# Shaping an antibody Fv against a bacterial thioredoxin-like protein

The starting design was an antibody Fv set against a bacterial thioredoxin-like fold domain-containing protein.

Target sequence: MIKVTLIRPDGCGHCKAVKNTLEDMKAEYPDIVVEEVDMVTKEGQEMVQKYGIMSSPGILINDEFFSMGGATKDQLKEKFDSLK

Starting design: VH: EVQLVESGGGLVQPGGSLRLSCAASGFTFNNPFMHWVRQAPGKGLEWVASISLRNGRTSYADSVKGRFTISADTSKNTAYLQMNSLRAEDTAVYYCARPDGKNPFIFGLAYWGQGTLVTVSS VL: DIQMTQSPSSLSASVGDRVTITCRASQSIGYDLAWYQQKPGKAPKLLIYSATKLQSGVPSRFSGSRSGTDFTLTISSLQPEDFATYYCQQNYGGPWTFGQGTKVEIK

Backbone model:
Amino acid sequence: MIKVTLIRPDGCGHCKAVKNTLEDMKAEYPDIVVEEVDMVTKEGQEMVQKYGIMSSPGILINDEFFSMGGATKDQLKEKFDSLK
Amino acid sequence: EVQLVESGGGLVQPGGSLRLSCAASGFTFNNPFMHWVRQAPGKGLEWVASISLRNGRTSYADSVKGRFTISADTSKNTAYLQMNSLRAEDTAVYYCARPDGKNPFIFGLAYWGQGTLVTVSS
Amino acid sequence: DIQMTQSPSSLSASVGDRVTITCRASQSIGYDLAWYQQKPGKAPKLLIYSATKLQSGVPSRFSGSRSGTDFTLTISSLQPEDFATYYCQQNYGGPWTFGQGTKVEIK
């Protein structure tokens, strides 16, 4: 299972791009599960501080910091392949 | 009372180096973010760099990547900006700033120092 | 990068006037926008955070609003101490960017 957590504000344009990319990748990586965490919640705020997120979205893969501010398909593919 | 005090500005030749400090007092540890913002004379504001005091993660403006390094000493509640390979375009007042809340995306930069002037000139 | 386009660049107004300043983001940033006031020789002062929320200690004549990617700072009745330059800033995604500023001059 590949768990992708997006820590983001409402209306996040970079988040839409990342979600679209992840949806397209499900054909090759069918075990992707996407979870979204709202930055304004207590949980979101604690994650922002824990992982030092300074750009939207914060992206965790299997509960570890991966990227912030977005991610390209190539970056995600490289990471997902390393988990196989 | 919350205070941010910048220091280390001055006159330096192009290609030179300076190290700025931002000493924070009156803050609780629950806000780990510190930021540098600069303003060239007669110009607008430009974000320069950010650091999380909790885990050391940093972010830089493209104009300073590779030349500036932000760091922190949490035991002194102090952030630093090491500025190398300085150019005339780096001439500015440098402010340190912090958000009021836990998340800089929501609360903005509520606390600012009075700034320290860096002049890069022959 | 997310560009913040501020308008107007400057304006002149009389005490008591309603003043509006507009900031447009080049993409969706949600509510992750702040407004700052800066007087000559001073550090910026946070007025509005999260696009619409008034910072503690800021007079209630200041307000912020959002419509899509358009953000507005309003001063409902301009006071002499409101002569300053105003900046918007997105803190949604890096690099964080400011608008170019709006200078408000009192007639």
């Amino acid at each position: 299972m590949i768990k992708v957590t997006l820590i983001r504000p409402d209306g996040c344009g970079h988040c839409k791009a990342v979600k679209n990319t992840l949806e397209d990748m499900k054909a090759e990586y069918p075990d992707i599960v996407v979870e979204e965490v709202d930055m304004v919640t207590k949980e979101g705020q604690e994650m922002v501080q824990k992982y030092g997120i300074m750009s939207s979205p914060g992206i965790l893969i299997n509960d570890e910091f991966f990227s912030m501010g977005g991610a390209t398909k190539d970056q995600l593919k490289e990471k997902f392949d390393s988990l196989k | 009372e919350v205070q941010l005090v910048e220091s280390g500005g001055g006159l330096v030749q192009p290609g030179g180096s300076l190290r700025l400090s931002c000493a924070a007092s009156g803050f609780t540890f629950n806000n780990p973010f510190m930021h540098w913002v600069r303003q060239a004379p007669g110009k607008g504001l430009e974000w320069v760099a950010s650091i999380s005091l909790r885990n050391g993660r940093t972010s830089y403006a493209d104009s300073v990547k590779g030349r500036f390094t932000i760091s922190a000493d949490t035991s002194k509640n102090t952030a630093y900006l090491q500025m190398n390979s300085l150019r005339a375009e780096d001439t500015a007042v440098y402010y340190c700033a912090r958000p009021d809340g836990k998340n800089p995306f929501i609360f903005g930069l509520a606390y600012w120092g009075q700034g320290t002037l860096v002049t890069v000139s022959s | 990068d997310i560009q913040m386009t501020q308008s107007p660049s400057s304006l002149s107004a009389s005490v008591g006037d309603r003043v509006t300043i507009t900031c447009r983001a080049s993409q969706s940033i949600g509510y992750d926008l702040a407004w700052y006031q800066q007087k000559p020789g001073k550090a910026p002062k946070l007025l509005i955070y999260s696009a619409t929320k008034l910072q503690s200690g800021v007079p209630s004549r200041f307000s912020g609003s959002r419509s899509g990617t358009d953000f507005t700072l309003t001063i409902s009745s301009l006071q002499p101490e409101d002569f300053a330059t105003y900046y918007c800033q997105q803190n949604y995604g890096g690099p964080w960017t400011f608008g170019q500023g709006t200078k408000v001059e009192i007639k």

Numbering runs sequentially along each chain. Binder residues are marked heavy or light, and all others belong to the target.

The heavy chain lay across the target's Val48–Tyr51 helical segment and the loop that follows, with heavy Phe33, Arg57 and Phe105 all touching Met54. The light chain covered Pro9–His14 and hydrogen-bonded along Met54–Ser56.

All structures and outcomes here were computed by a structure prediction model, and none was measured. Each candidate was compared with the baseline, the best design up to that point.

## 1. Light Y92F

Light Y92F was predicted to be neutral. In CDR-L3, the tyrosine had packed against Pro9, Cys12, His14 and Ser56 and hydrogen-bonded to the backbone of Gly13 and His14. Phenylalanine lost those bonds and the His14 contact, but kept the other packing and a main-chain bond to Ser56. The hydroxyl therefore seemed dispensable.

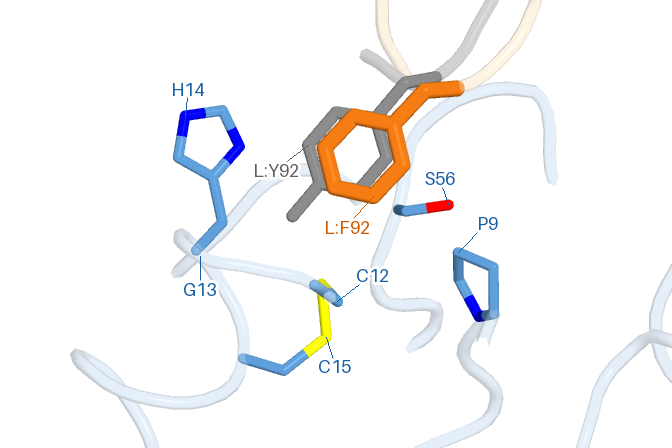
Light Y92F beside Pro9, Cys12, His14 and Ser56, with the old side chain gray, the new one orange and target residues blue. Here and below, any dashes link polar atoms that lie close in one sampled model; the text goes by what most predictions agree on, which may be fewer bonds.

## 2. Heavy R57N

Computed binding went down with heavy R57N. The CDR-H2 arginine had bonded to the Tyr51 backbone while lying against Met54, Phe65 and Met68. Asparagine kept the bond and the Phe65 contact but reached neither methionine. Arginine's long aliphatic stem probably suited this greasy surface, and new packing by heavy Phe105 and light Trp96 did not compensate.

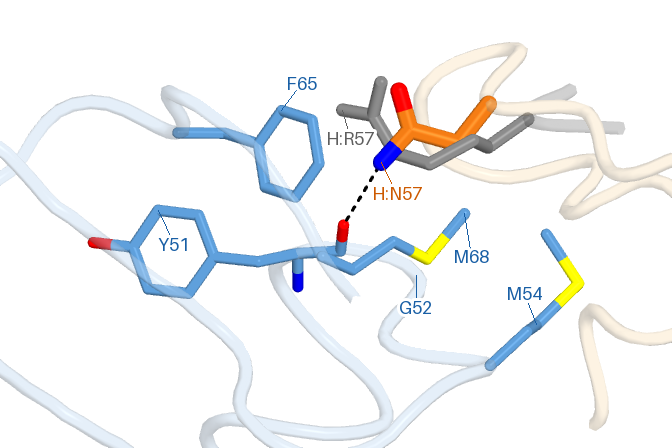
Heavy R57N with Tyr51, Met54, Phe65 and Met68.

## 3. Heavy S52K with light Y92W/G94F

Heavy S52K with light Y92W/G94F was far less likely to bind, by the model, which could not place the antibody reliably. Heavy Ser52 had grazed Gln49, Gly52 and Met54, light Tyr92 had rested on Pro9 and Cys12, and light Gly94 had bonded to Ser55. Every replacement was larger, so crowding was plausible, but no single mutation could be blamed.

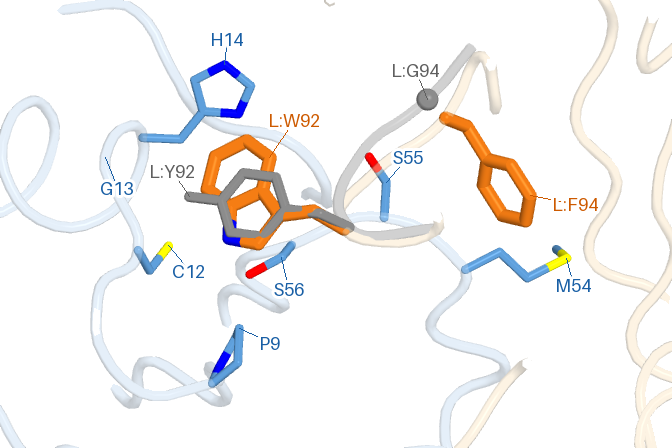
Light Y92W/G94F laid onto the earlier design's pose, near Pro9, Cys12 and Met54–Ser56.

## 4. Light D32M

Light D32M raised predicted affinity and became the baseline. The CDR-L1 aspartate had touched Pro9, whereas methionine packed on both Pro9 and Met39. Replacing a charge with a flexible nonpolar chain likely suited these hydrophobic neighbors, enough to outweigh the loss of light Gln27's hydrogen bond to His14.

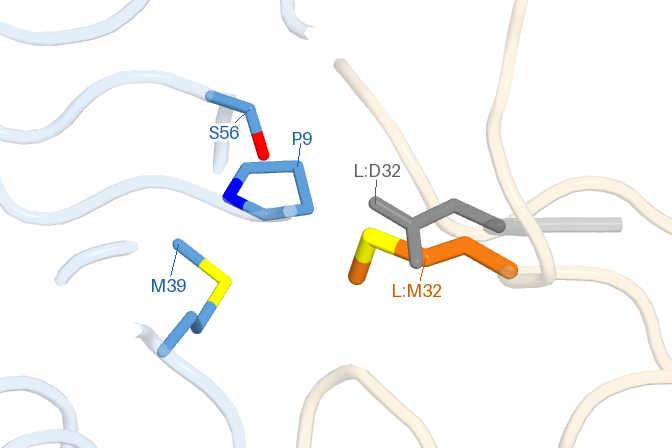
Light D32M with Pro9, Met39 and Ser56.

## 5. Heavy N103G

Heavy N103G was predicted to be deleterious. Neither residue held a steady target contact at this CDR-H3 position, so direct contacts did not explain the result. Glycine may have loosened the loop, and elsewhere light Gly94 lost its backbone bond to Ser55.

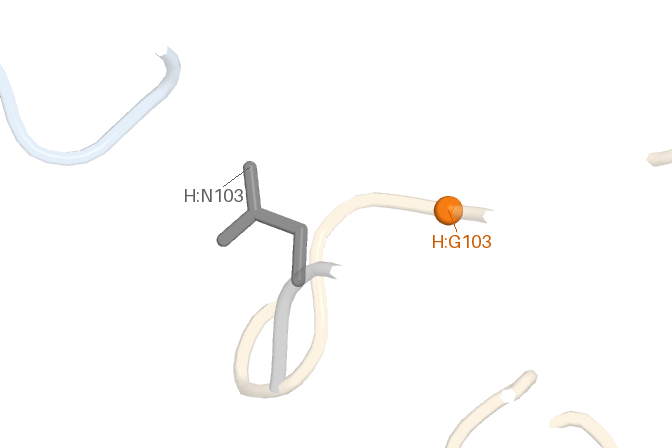
Heavy N103G, with the old binder laid onto the new pose and no target residue close enough to draw.

## 6. Light Y92R

Light Y92R left computed binding about level. Arginine still packed on Pro9 and Cys12 but gave up tyrosine's contacts with Ser56. Other contacts shifted both ways: heavy Lys102 gained Gln49, for example, while light Met32 lost Met39. The position apparently did not require an aromatic ring.

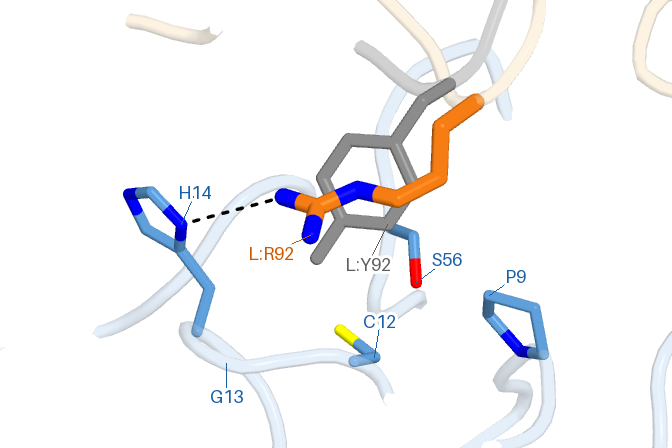
Light Y92R with Pro9, Cys12, His14 and Ser56.

## 7. Heavy S59A/I106L

With heavy S59A/I106L, predicted affinity hardly moved. Alanine packed on Met54 as serine had. In CDR-H3, leucine reached Met39, Gln45 and Val48, where isoleucine had made no steady contact, but light Tyr92 lost a main-chain bond to Ser56. The added packing brought no net gain, and the baseline stayed.

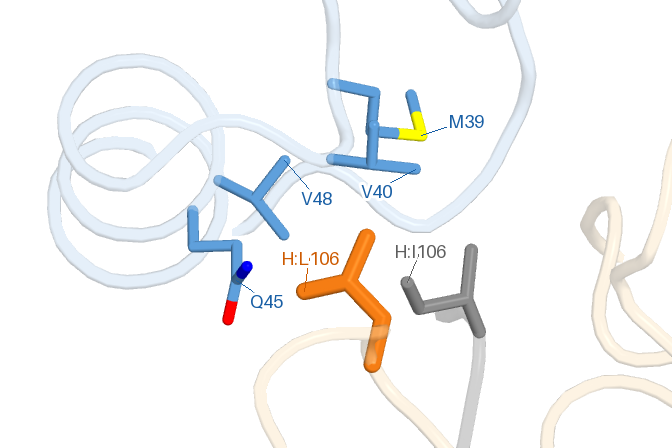
Heavy I106L with Met39, Val40, Gln45 and Val48.

## 8. Heavy R57G/N103R

Heavy R57G/N103R sent computed binding sharply down and left no trustworthy pose. Glycine removed the side chain that had spanned Tyr51, Gly52, Met54, Phe65 and Met68, while arginine added bulk and charge where heavy Asn103 had lacked a steady partner. Both positions had already proved sensitive alone, so either mutation could have contributed.

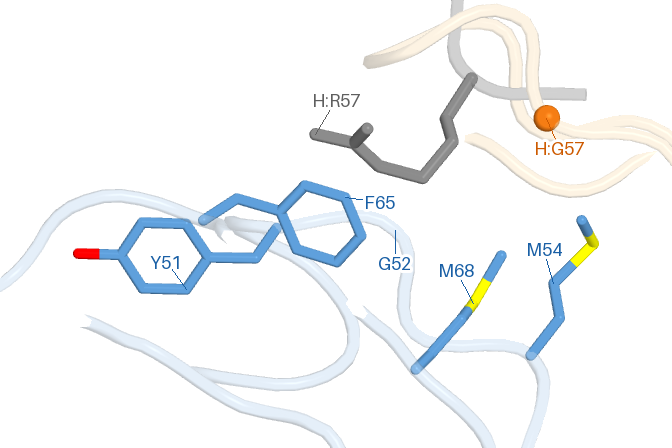
Heavy R57G with Tyr51, Met54, Phe65 and Met68.

## 9. Heavy P32A/N55T

Heavy P32A/N55T was predicted to be beneficial, and both mutations were carried forward. Alanine gave up the CDR-H1 proline's packing on Gln49, but heavy Asn31, Arg54 and Lys102 gained contacts with that residue. In CDR-H2, threonine packed on Tyr51, replacing asparagine's bonds to the Lys50 and Tyr51 backbone.

The heavy loops may have settled better around the helix end, even though the light chain lost contacts with Met39, Met54 and Ser56. Neither mutation was tested alone.

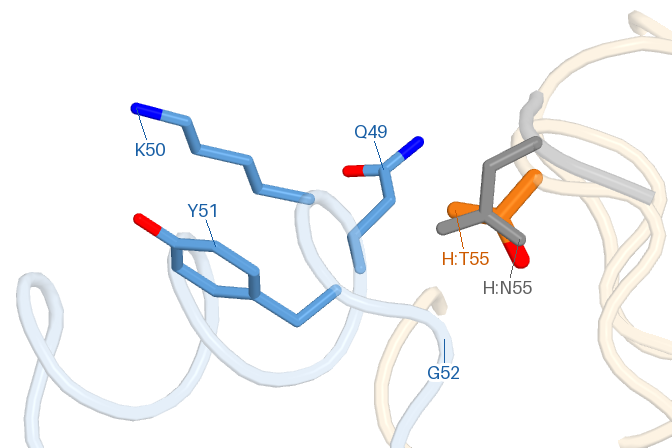
Heavy N55T beside Gln49, Lys50, Tyr51 and Gly52.

## 10. Heavy I106L

On its own, heavy I106L made no appreciable difference to predicted affinity. Isoleucine packed on Val40 and Gln45 in this baseline, and leucine did the same. This edge of the interface seemed indifferent to where the aliphatic chain branched.

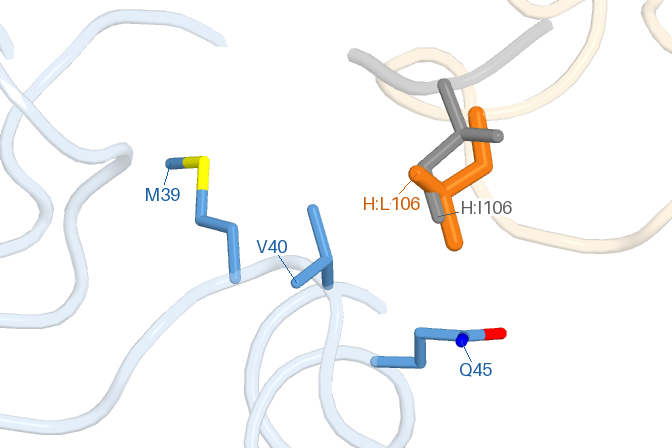
Heavy I106L with Met39, Val40 and Gln45.

## 11. Heavy K102D/N103W

The model rated heavy K102D/N103W less likely to bind. Lysine had packed on Gln49, which the shorter aspartate only brushed. Tryptophan kept asparagine's contact with Gln45 but lost the hydrogen bond it now made to the Met39 backbone, and heavy Phe105 slipped off Ser55. These CDR-H3 losses may have outweighed light-chain gains at Gly11 and Met39.

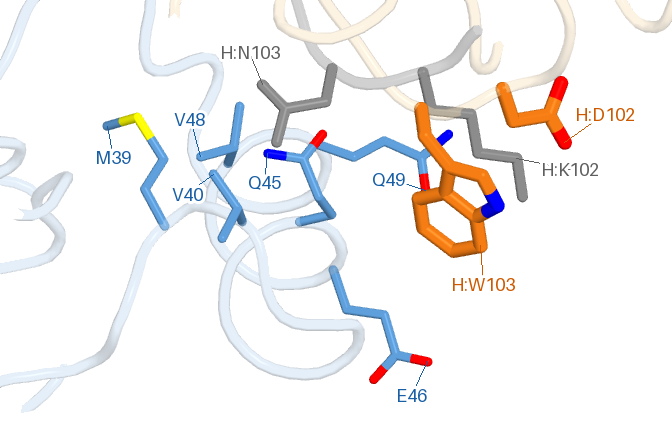
Heavy K102D/N103W near Met39, Gln45, Glu46 and Gln49.

## 12. Heavy S59D

The prediction for heavy S59D was neutral. Serine had touched Met54, and aspartate touched Met68 instead. Trading one methionine contact for another, with an added charge at no evident cost, suggested a tolerant position.

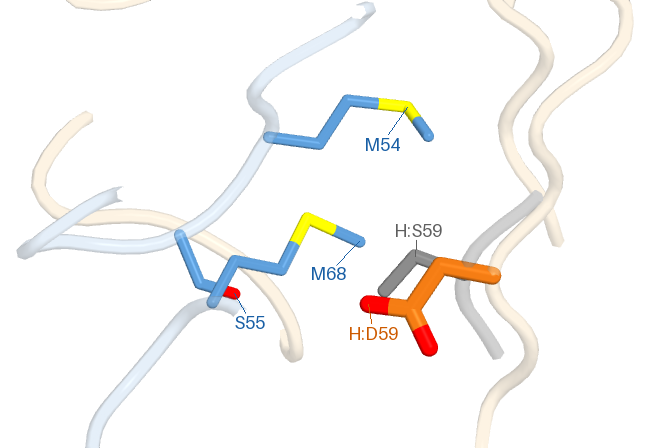
Heavy S59D with Met54, Ser55 and Met68.

## 13. Light Y92A/G93L/G94T

Computed binding went up with light Y92A/G93L/G94T, which became the baseline. Alanine surrendered tyrosine's packing on Pro9 but regained the main-chain pairing with Ser56. Leucine reached His14 and Gly69, where glycine had only skimmed Met54–Ser56. Threonine lost glycine's main-chain bond to Met54, kept the one to Ser55, and added packing and a side-chain bond there.

Light Ser28 and Gly30 also formed main-chain bonds with Gly13 and Gly11. Removing the ring may have let CDR-L1 approach that loop, though the credit belonged to the three mutations together.

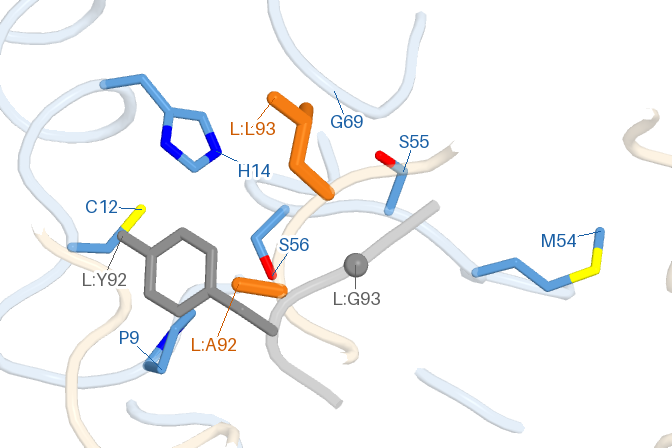
Light Y92A/G93L with Pro9, His14, Ser56 and Gly69.

## 14. Heavy S50Q/I51M/T58S

Predicted affinity was lower for heavy S50Q/I51M/T58S. All three original CDR-H2 residues had only grazed Met54. Glutamine now packed on it and bonded to its backbone, while the new methionine and serine stayed marginal. The contacts did not explain the drop, which might have reflected poorer packing within the antibody.

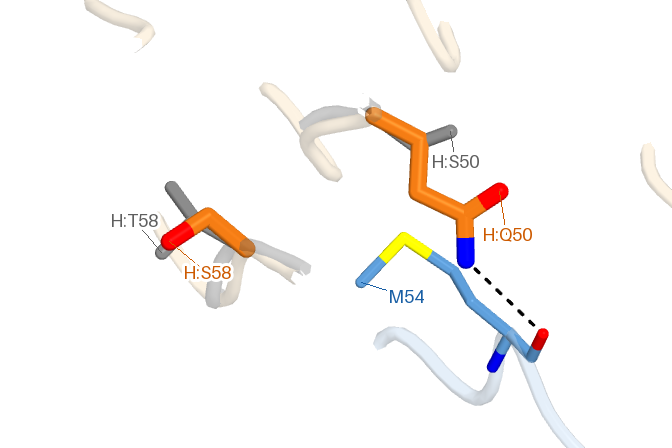
Heavy S50Q/T58S beside Met54.

## 15. Heavy R54P/R57T with light A92P

Heavy R54P/R57T with light A92P was deleterious in the model. Heavy Pro54 lost arginine's packing on Lys50. Heavy Thr57 still touched Met54 and Met68 but lost Phe65 and the bond to the Tyr51 backbone. Light Pro92 kept its backbone bonding to Ser56. The lost contacts pointed toward CDR-H2, consistent with the earlier shortening of heavy Arg57, although the mutations were not separated.

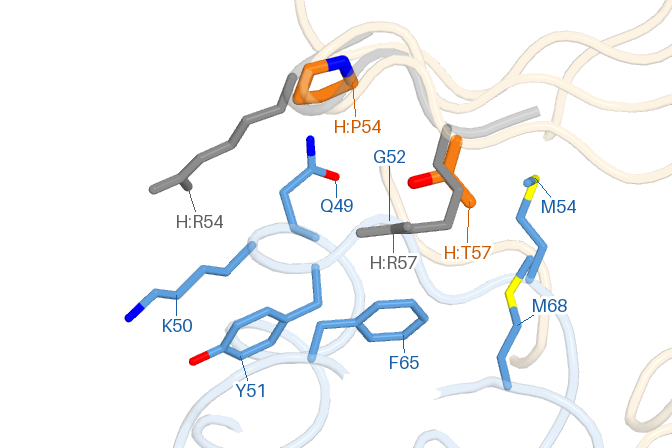
Heavy R54P/R57T with Lys50, Tyr51, Met54, Phe65 and Met68.

## 16. Heavy R54W with light G30L

Heavy R54W with light G30L made binding much less likely, by the model. Tryptophan lost the Lys50 contact and scarcely reached Gln49. Leucine packed on Pro9 and Gly11, but glycine's main-chain bond to Gly11 disappeared, as did light Ser28's to Gly13 and one from light Ala92 to Ser56. The added side chain may have pushed CDR-L1 out of register, though the heavy mutation could also have been responsible.

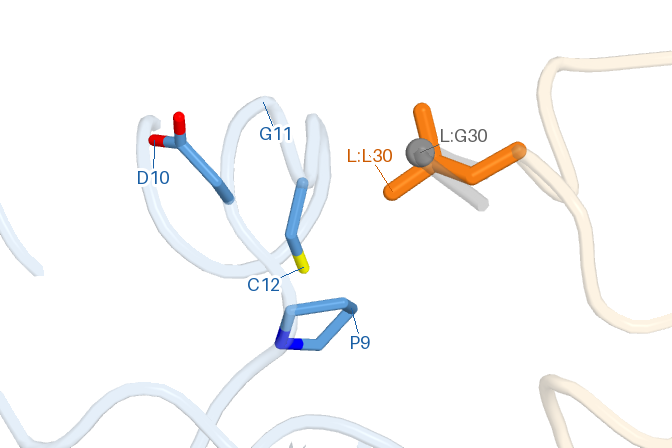
Light G30L against Pro9, Asp10, Gly11 and Cys12.

## What this target wants from a binder

Candidate 13 was the best overall, carrying heavy P32A/N55T and light D32M/Y92A/G93L/G94T. It was far more likely to bind than the starting design, by the model, and its interface was confidently predicted.

Final design: VH: EVQLVESGGGLVQPGGSLRLSCAASGFTFNNAFMHWVRQAPGKGLEWVASISLRTGRTSYADSVKGRFTISADTSKNTAYLQMNSLRAEDTAVYYCARPDGKNPFIFGLAYWGQGTLVTVSS VL: DIQMTQSPSSLSASVGDRVTITCRASQSIGYMLAWYQQKPGKAPKLLIYSATKLQSGVPSRFSGSRSGTDFTLTISSLQPEDFATYYCQQNALTPWTFGQGTKVEIK

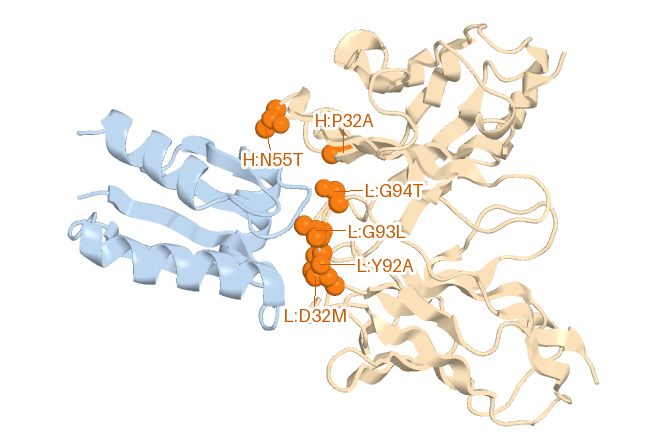
The whole final complex, with the target pale blue, the binder pale orange and side chains that differ from the start as orange spheres.

The predictions favored a nonpolar cover around Met54. Heavy Phe33 and Phe105 supplied aromatic rings there, although neither was varied. Heavy Arg57 combined a long stem over Met54, Phe65 and Met68 with a bond to the Tyr51 backbone, and every candidate that shortened it fared worse. Heavy Asn103 was best left in place, while heavy Ala32 and Thr55 were favored as a pair near Gln49 and Tyr51.

On the light chain, the predictions favored methionine over aspartate at position 32 beside Pro9, next to light Tyr31, which bonded to Asp38 and Val40. They also favored a set of three in CDR-L3: a small residue at 92, an aliphatic one at 93 toward His14, and a hydroxyl at 94 for Ser55. With these came close main-chain pairing at Gly11, Gly13 and Ser56. Heavy 59 and 106 tolerated the modest changes tried.

The predictions argued against combinations that replaced heavy Arg54, enlarged light Gly30, or put large side chains at heavy 52 and light 92 and 94 together. Added contacts alone did not guarantee better computed binding.